Fitting a minibinder to a Campylobacter TrbG/VirB9 protein

The surface this binder covers has two parts: a patch of beta strands beside the target's N-terminus, and a helical stretch, rich in aliphatic and aromatic side chains, that runs toward its C-terminus. The target is a TrbG/VirB9 family P-type conjugative transfer protein from Campylobacter. Every structure and binding change described here is computed, not measured.

The target sequence: MPSIVTAPLRLTDIALEPGEVIKDVQIGDSIRWAVSLSISGEEPYLISHIIVKPTDKNLQTTMNIMTNKRVYRLNLISEAKKFMPAVSFNYPNSIIKTLEDYKNQMKAKSEAKNFYKTKDDEIPSNIEKFRLWL

The starting minibinder, 63 residues long: GSWEVRVGNNIIRAYKLGDDRVFVQIWLRKSEDPDDYDVEAFSEKYDPEALEKIIKKIIKILS

Co-folded model of the target and the binder:
């Protein structure tokens, strides 16, 4: 069950795929977790948002999101400081572009200062582990 | 269960949803603060060949 990390006084925005429509949202603890729904973008690719915030740290509950495409079964956890401000579900090609832009941004920052990453290598054993996990 | 790998400061996590989908989260480190991540996610139909291809590409980009 995928985990979504939240924090008090912060919003976590779960954005679904363009064109995915929410049918229902169910949450195990509706007292200590606030859930609101919103829509952004333009037809025919409106983006549905589920916006979540906890009342306190160290909470756990489950949330189901029923859509025209699938069911999401999520584990919601709250921590004092660490949280996910945005969780964007998108098509894989869009994710690849985002990662390439991220890598270019971090390379530019590394050349300007010292938070350079530690190591790169090809990781064939990680792919084999993934294949076995499937 | 879940699958996870660290690639430098970044984390790739995958979860199965029933028998027919996989959810992937990519935790992107934003700064020297170890708590400073943005998360990009996608879901994809369970197709081992296609999933392996995309995961391999993600690992290569983040390496």
């Amino acid at each position: 069950m995928p985990s979504i990390v939240t924090a008090p006084l912060r919003l976590t925005d779960i954005a679904l795929e363009p064109g995915e429509v929410i049918k229902d949202v169910q949450i195990g603890d509706s007292i200590r977790w606030a859930v609101s729904l919103s829509i952004s973008g333009e037809e025919p690719y409106l983006i549905s948002h589920i916006i979540v915030k906890p009342t306190d740290k160290n909470l756990q509950t489950t949330m189901n999101i029923m859509t025209n495409k699938r069911v999401y079964r999520l584990n919601l956890i709250s921590e004092a400081k660490k949280f996910m401000p945005a969780v964007s579900f998108n098509y894989p090609n869009s994710i690849i572009k985002t990662l390439e832009d991220y890598k270019n941004q971090m390379k530019a920052k590394s050349e300007a200062k010292n938070f350079y990453k530690t190591k790169d290598d090809e990781i064939p054993s990680n792919i084999e582990k993934f294949r076995l996990w499937l | 269960g879940s699958w996870e790998v660290r690639v430098g400061n970044n984390i790739i996590r995958a979860y199965k949803l029933g028998d027919d989908r996989v959810f992937v989260q990519i935790w992107l480190r934003k700064s020297e603060d170890p708590d400073d991540y943005d998360v990009e996610a996608f879901s994809e139909k369970y197709d081992p060949e296609a999933l392996e291809k995309i995961i391999k590409k993600i690992i290569k980009i983040l390496s």

The binder has four strands followed by a helix. In the starting model, its fourth strand hydrogen bonds to the backbone of target Ser88 and Asn90, while its helix lies against target residues such as Leu99, Ile127 and Phe130. Each design is made from, and compared with, the best one so far, called the baseline.

Is R13S+F42M enhancing, neutral or detrimental for affinity? Strongly enhancing, by prediction, and it becomes the baseline. On the binder's second strand, Arg13 has no stable partner, whereas the smaller Ser13 rests against target Pro2. On the fourth, Met42 keeps the phenylalanine's contact with target Ile95 but leaves Pro92. Elsewhere, binder Glu4 gains a hydrogen bond to the backbone of target Met1, binder Tyr15 reaches target Arg73, and binder Phe23 leaves target Pro2 and Phe89. Slimmer side chains may let the sheet settle differently, though neither mutation can take the credit alone.

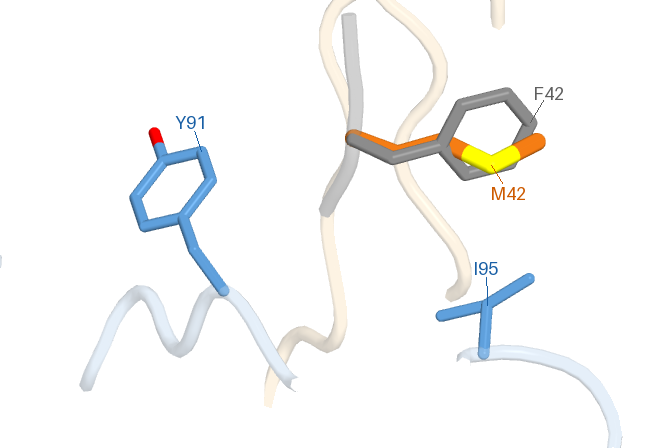
F42M near target Tyr91 and Ile95, with the old binder laid onto the new pose, the old side chain in gray, the new one in orange and target residues in blue. Only one of the repeated predictions is pictured each time, with dashes for its possible hydrogen bonds; the text counts only contacts that most of the models share.

If the baseline acquires F23L, which way does binding move? Downward, the model predicts, so Phe23 stays. This third-strand ring now nestles against target Arg70, Tyr72 and Tyr91, while leucine makes no lasting contact. A broad aromatic face probably suits the tyrosines and arginine better than a shorter, branched side chain.

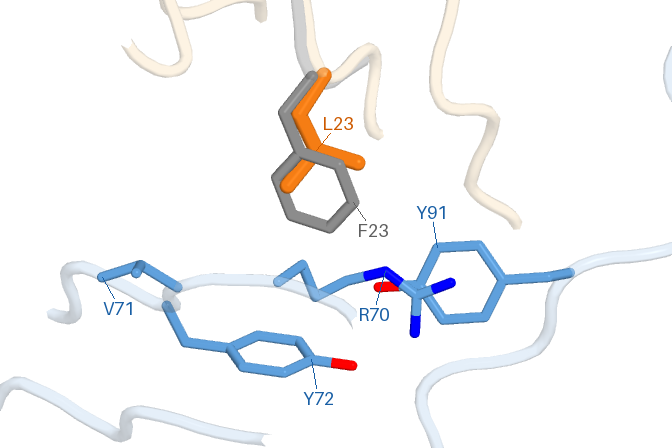
F23L beside target Arg70, Val71, Tyr72 and Tyr91.

Is the effect of E40V on affinity positive, negative or null? The computed effect is negative, and the mutation is dropped. Glu40, on the binder's fourth strand, lies against target Asn90 and Thr98. Valine keeps Thr98 but trades Asn90 for Ile95, and some packing on the target's N-terminus disappears. With polar neighbors here, an added hydrophobic contact seems a poor exchange for glutamate's reach and polarity.

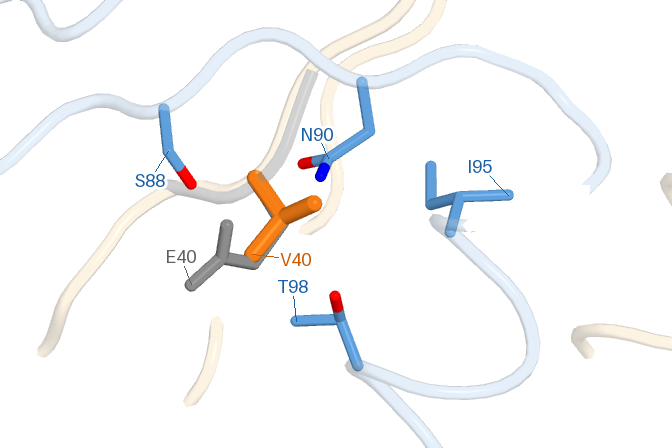
E40V with target Ser88, Asn90, Ile95 and Thr98, the old binder overlaid on the new pose.

If R21A+K30R+I58A is the only difference from the baseline, does binding stay the same? No, it is predicted to decrease, and none of these is kept. Position 21 on the binder's third strand has no regular partner either way, and Arg30, in a binder loop, turns a glancing contact with target Lys109 into a backbone hydrogen bond. In the binder's helix, Ile58 presses on target Leu99, whereas alanine only grazes Ile96 and Leu99. That lost packing is the likeliest cause, though it is not tested separately.

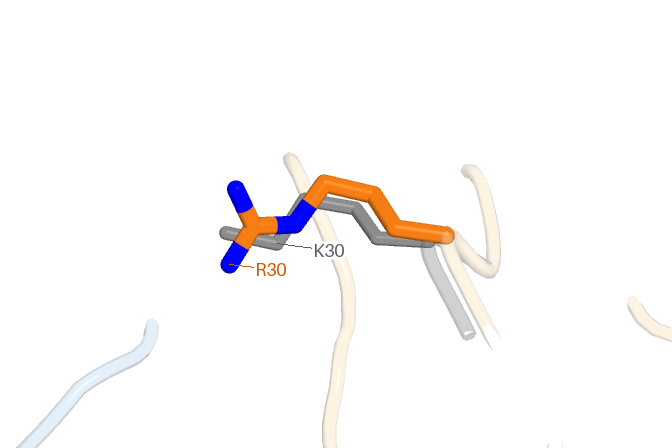
K30R, with the old binder overlaid on the new pose and no target residue close enough to draw.

How is binding affected by D35Y? Positively, in the model, and this design becomes the baseline. Asp35, in a binder loop, touches only target Phe83. Tyrosine spreads across target Val5, Lys82 and Met84 and hydrogen bonds to Glu79. It appears to suit this mixed patch, offering a ring to the nonpolar surfaces and a hydroxyl to the acid.

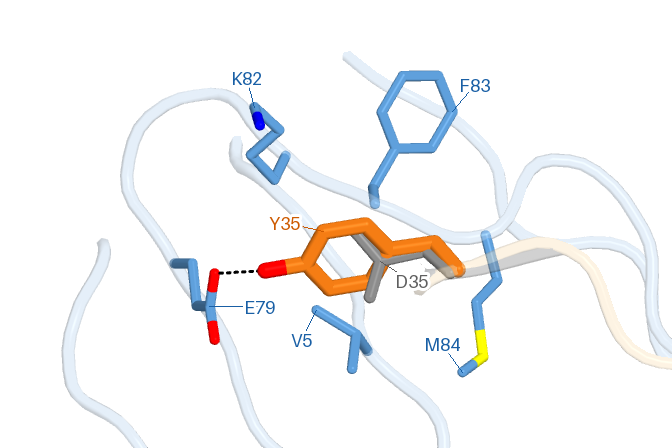
D35Y among target Val5, Glu79, Lys82, Phe83 and Met84.

Suppose A41Q is introduced: what happens to binding? It is expected to weaken sharply, so Ala41 remains. This fourth-strand alanine pairs its backbone with target Asn90 and sits against Tyr91. Glutamine keeps those contacts and adds target Phe89, but binder Tyr15 loses its hydrogen bonds to the backbone of target Val71 and Arg73, and binder Phe23 leaves target Tyr72. The extra bulk may wedge the neighboring surfaces apart.

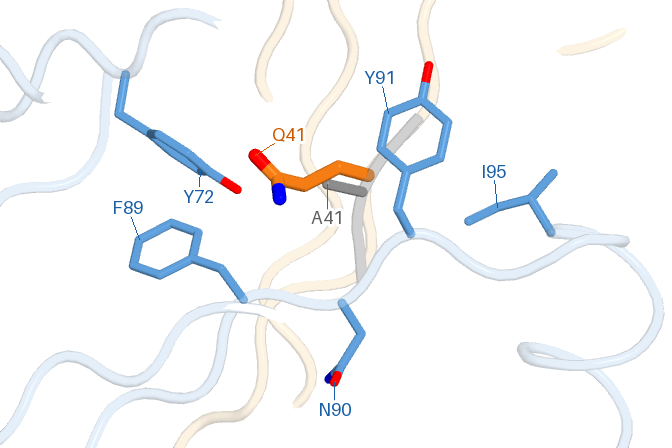
A41Q with target Tyr72, Phe89, Asn90, Tyr91 and Ile95.

Does V39T+I61H count as enhancing, neutral or detrimental? Severely detrimental to predicted affinity, and the baseline stands. Binder Val39, on the fourth strand, pairs its backbone with target Ser88 and Asn90 and leans on Phe89, while binder Ile61, in the helix, meets target Ile96, Leu99 and Glu100. With both made more polar, the model finds no convincing placement for the binder, so there are no new contacts to interpret.

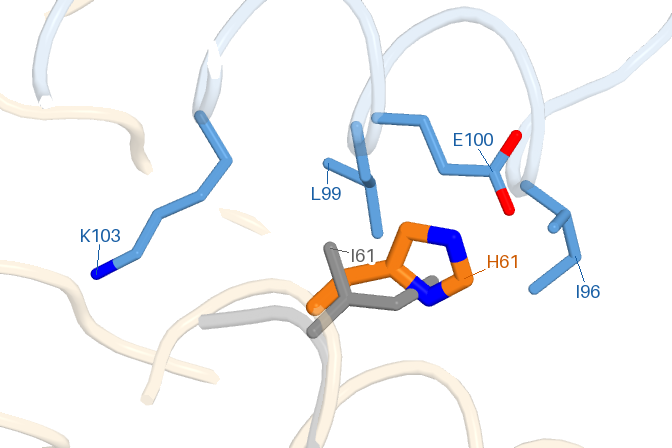
I61H near target Ile96, Leu99, Glu100 and Lys103, the variant laid onto the baseline's pose.

Which direction does binding take if the baseline picks up D38V? Probably neither: the prediction stays about flat, and the baseline keeps Asp38. Either side chain at this fourth-strand position only brushes target Ser88 and Asn90, which may be why removing the charge matters so little.

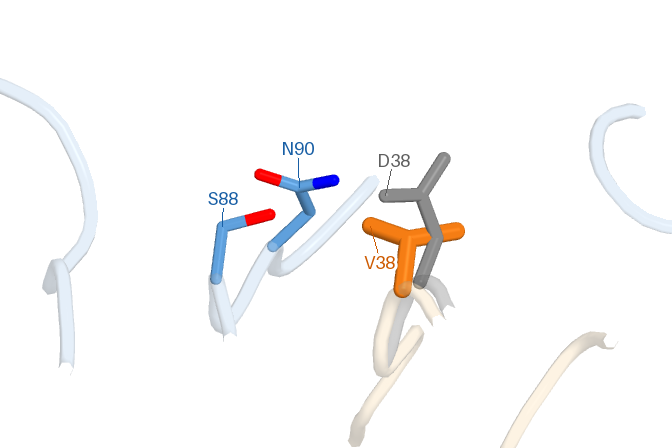
D38V beside target Ser88 and Asn90.

Does V39T alone have a positive, negative or null effect? A strongly negative one on modelled affinity, so Val39 stays. Threonine still touches target Phe89 and pairs with Asn90, but the backbone pairing with Ser88 gives way to a different hydrogen bond to that residue's backbone. Binder Trp27 also leaves target Met84. Valine and threonine are similar in shape, so the hydroxyl plausibly disturbs the strand pairing. This mutation could be enough to explain the V39T+I61H result.

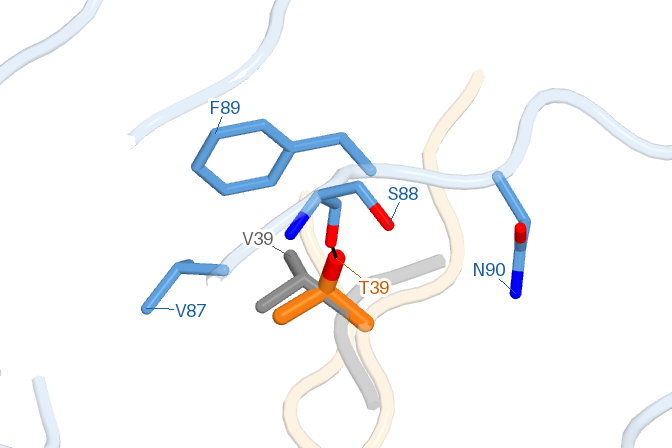
V39T along target Val87, Ser88, Phe89 and Asn90.

With A14L+A41D as the only change, is binding the same? No, predicted binding falls steeply, and the design is set aside. Binder Ala14, on the second strand, sits against target Trp133, and binder Ala41 against target Asn90 and Tyr91. The variant cannot be placed reliably. Crowding at either site, or a buried charge at 41, could be responsible.

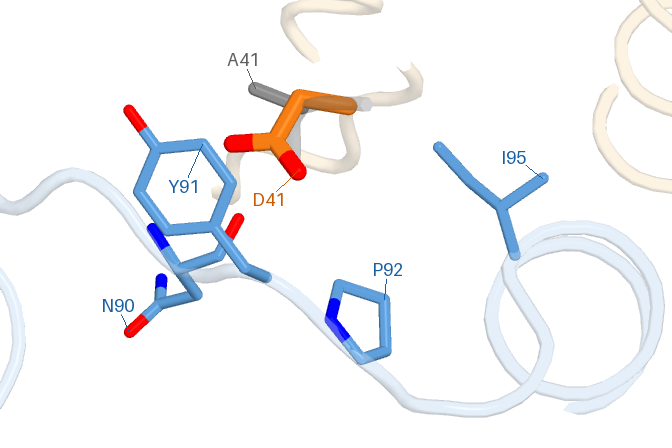
A41D near target Asn90, Tyr91, Pro92 and Ile95, the variant laid onto the baseline's pose.

How does binding respond to R6Q+A41P? Very negatively, according to the model, and neither is carried forward. Position 6, on the binder's first strand, merely swaps a faint contact with target Asn126 for one with Asp121. Binder Pro41 touches target Arg70, Tyr72 and Phe89 as well as Tyr91, but loses the backbone pairing with Asn90, and binder Phe23 comes away from target Tyr72 and Tyr91. Proline has no amide hydrogen to donate to a partner strand, making it the likelier culprit.

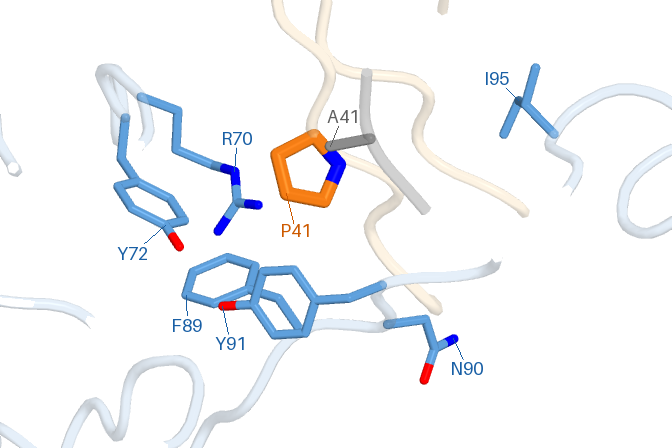
A41P among target Arg70, Tyr72, Phe89, Asn90, Tyr91 and Ile95.

Suppose the binder takes on D38V+I61V+S63Q: what happens? Binding is predicted to improve, and all three enter the baseline. Binder Val38 still only skims target Ser88 and Asn90. Binder Val61 keeps target Leu99 and Glu100 but releases Ile96, and the binder's terminal Gln63, like serine, makes a backbone hydrogen bond to target Lys103 and touches Ile123. Gains appear elsewhere: binder Leu62 reaches target Leu99, binder Tyr35 adds target Phe83, and binder Glu40 hydrogen bonds to target Asn90. Since D38V alone is neutral, a better fit at the helix end is plausible, but the contributions cannot be separated.

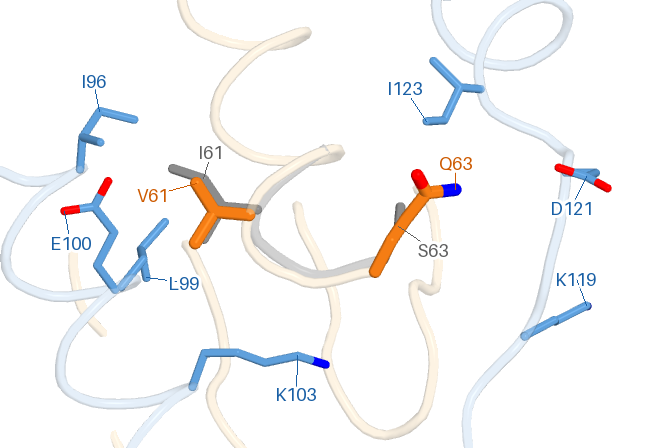
S63Q and I61V with target Ile96, Leu99, Glu100, Lys103, Lys119, Asp121 and Ile123.

Is V61Q enhancing, neutral or detrimental? Detrimental to computed affinity, so Val61 stays. Glutamine touches the same target residues, Leu99 and Glu100, but binder Ile26 loses its hold on that leucine. A polar amide may fit poorly at the edge of this hydrophobic cluster.

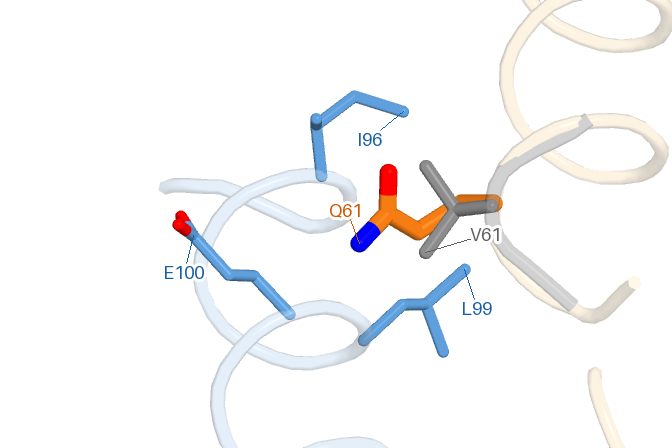
V61Q beside target Ile96, Leu99 and Glu100.

If L17F+A41Y joins the baseline, where does binding go? Far downward, by prediction, and both are discarded. Leu17, on the binder's second strand, only grazes target Val71 and Arg73, while binder Ala41 pairs with target Asn90 beside Tyr91. No trustworthy complex emerges with the aromatic replacements. Crowding at 41 would agree with the glutamine result, although Phe17 may contribute.

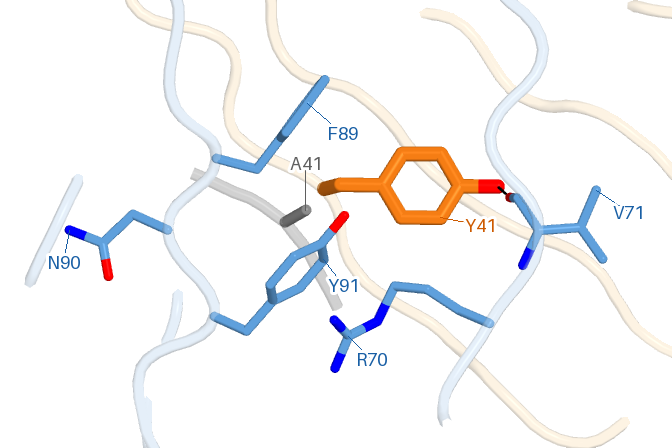
A41Y with target Arg70, Val71, Phe89, Asn90 and Tyr91.

Is the effect of Q25V positive, negative or null? Negative for predicted binding, so Gln25 is retained. This third-strand glutamine lightly touches target Met1 and Phe89, and valine just brushes Phe89, which explains little. The cost may be indirect, as binder Ile26, Trp27 and Tyr35 lose contact with target Leu99, Val87 and Phe83, respectively.

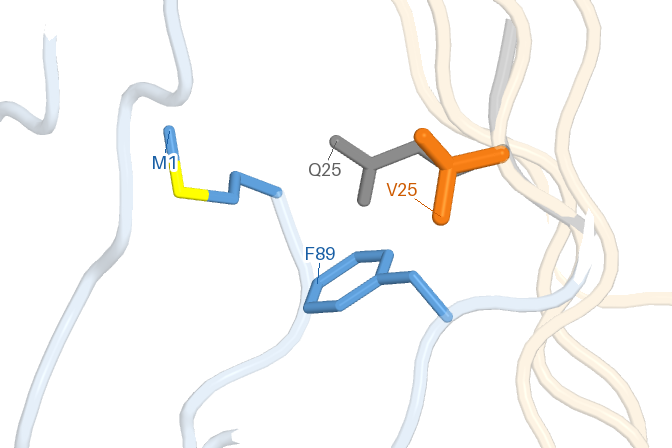
Q25V near target Met1 and Phe89.

If a design differs only by E4G+E40T+L51F, does binding hold steady? No, it decreases in the model, and the baseline is unchanged. On the binder's first strand, Gly4 gives up the hydrogen bond and packing with target Met1 and only grazes Trp133. Binder Thr40 exchanges target Asn90 and Thr98 for Pro92 and Ile95. In the binder's helix, Phe51 loses leucine's contacts with target Phe130 and Leu134. Any of these losses could matter.

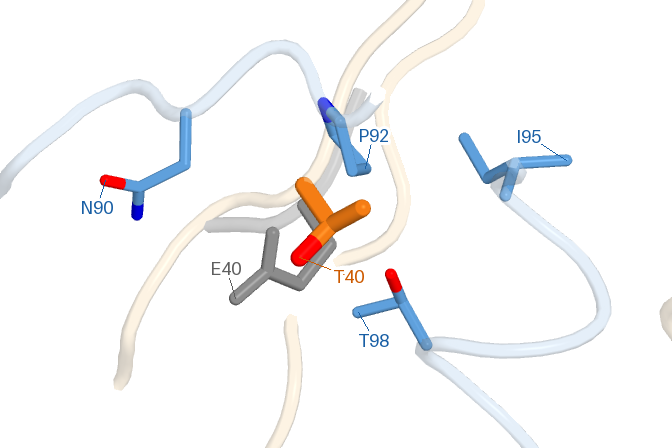
E40T with target Asn90, Pro92, Ile95 and Thr98.

What does F23T do to binding? It lowers predicted binding greatly, and Phe23 stays. Without the ring against target Arg70, Tyr72 and Tyr91, the model cannot settle on a bound arrangement. Together with the leucine result, this suggests the site needs a large, flat side chain.

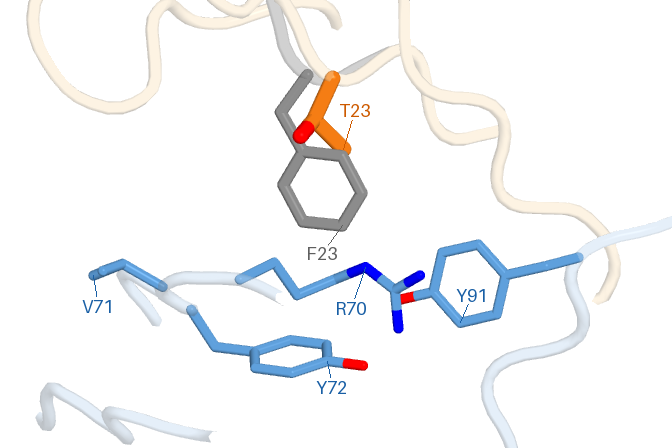
F23T near target Arg70, Val71, Tyr72 and Tyr91, the variant laid onto the baseline's pose.

Suppose E4D+Y37N+I59R goes in: what becomes of binding? It is expected to weaken drastically, and the design is dropped. In the baseline, binder Glu4 bonds to target Met1, Tyr37 on the binder's fourth strand covers target Met84, and Ile59 in its helix meets target Ile123 and Ile127. The variant has no dependable placement. A charge among those isoleucines looks costly, but so might be the shorter acid or the missing ring.

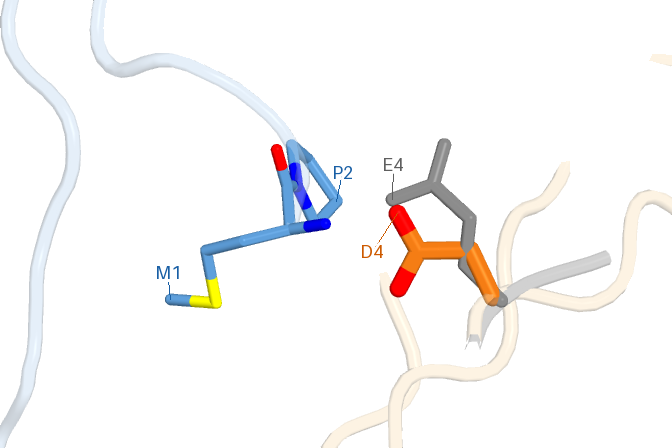
E4D near target Met1 and Pro2, the variant laid onto the baseline's pose.

Would Y35H+Q63S be enhancing, neutral or detrimental? Detrimental, the model predicts, so neither is adopted. Binder His35 preserves the packing on target Val5, Lys82, Phe83 and Met84 but lacks the hydrogen bond to Glu79, perhaps because it is shorter. Binder Ser63 keeps the backbone bond to target Lys103 and loses Ile123. Either change could account for the decline.

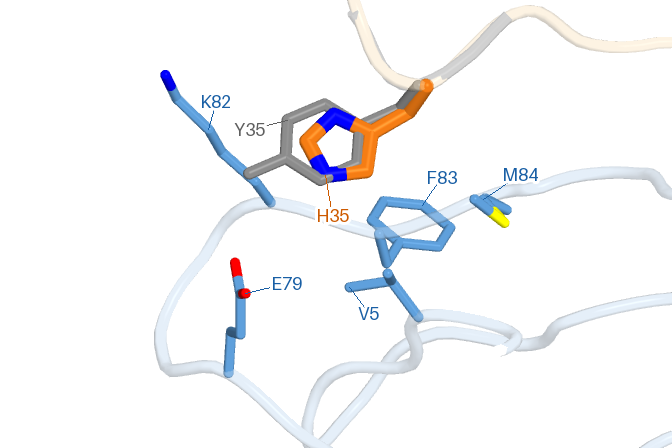
Y35H among target Val5, Glu79, Lys82, Phe83 and Met84.

The best design overall carries R13S+D35Y+D38V+F42M+I61V+S63Q. It is predicted to bind far better than the start, with a confidently modelled interface.

Its sequence: GSWEVRVGNNIISAYKLGDDRVFVQIWLRKSEDPYDYVVEAMSEKYDPEALEKIIKKIIKVLQ

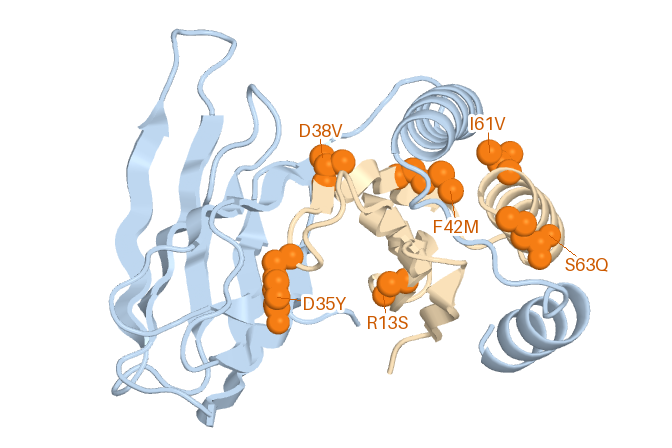
The whole final complex, with the target in pale blue, the binder in pale orange and side chains that differ from the start as orange spheres.

The predictions favor a binder whose fourth strand pairs cleanly with target Ser88 and Asn90, using valine at 39 and a small alanine at 41, with glutamate between them. They also favor phenylalanine at binder position 23, against target Arg70, Tyr72 and Tyr91, and tyrosine at 35, where it can both pack and reach target Glu79. Binder Ser13 and Met42 are favored as a pair, and Gln25 is preferred to valine despite its light contacts.

Along the binder's helix, the favored side chains are aliphatic: Ile58 and Val61 against target Leu99, Ile59 against target Ile123 and Ile127, and Leu51 against target Phe130 and Leu134, though most of that evidence comes from combined mutations. The things to avoid in the binder are bulk, charge or proline at 41, threonine at 39, losing the ring at 23, and polar side chains on the helix's hydrophobic face.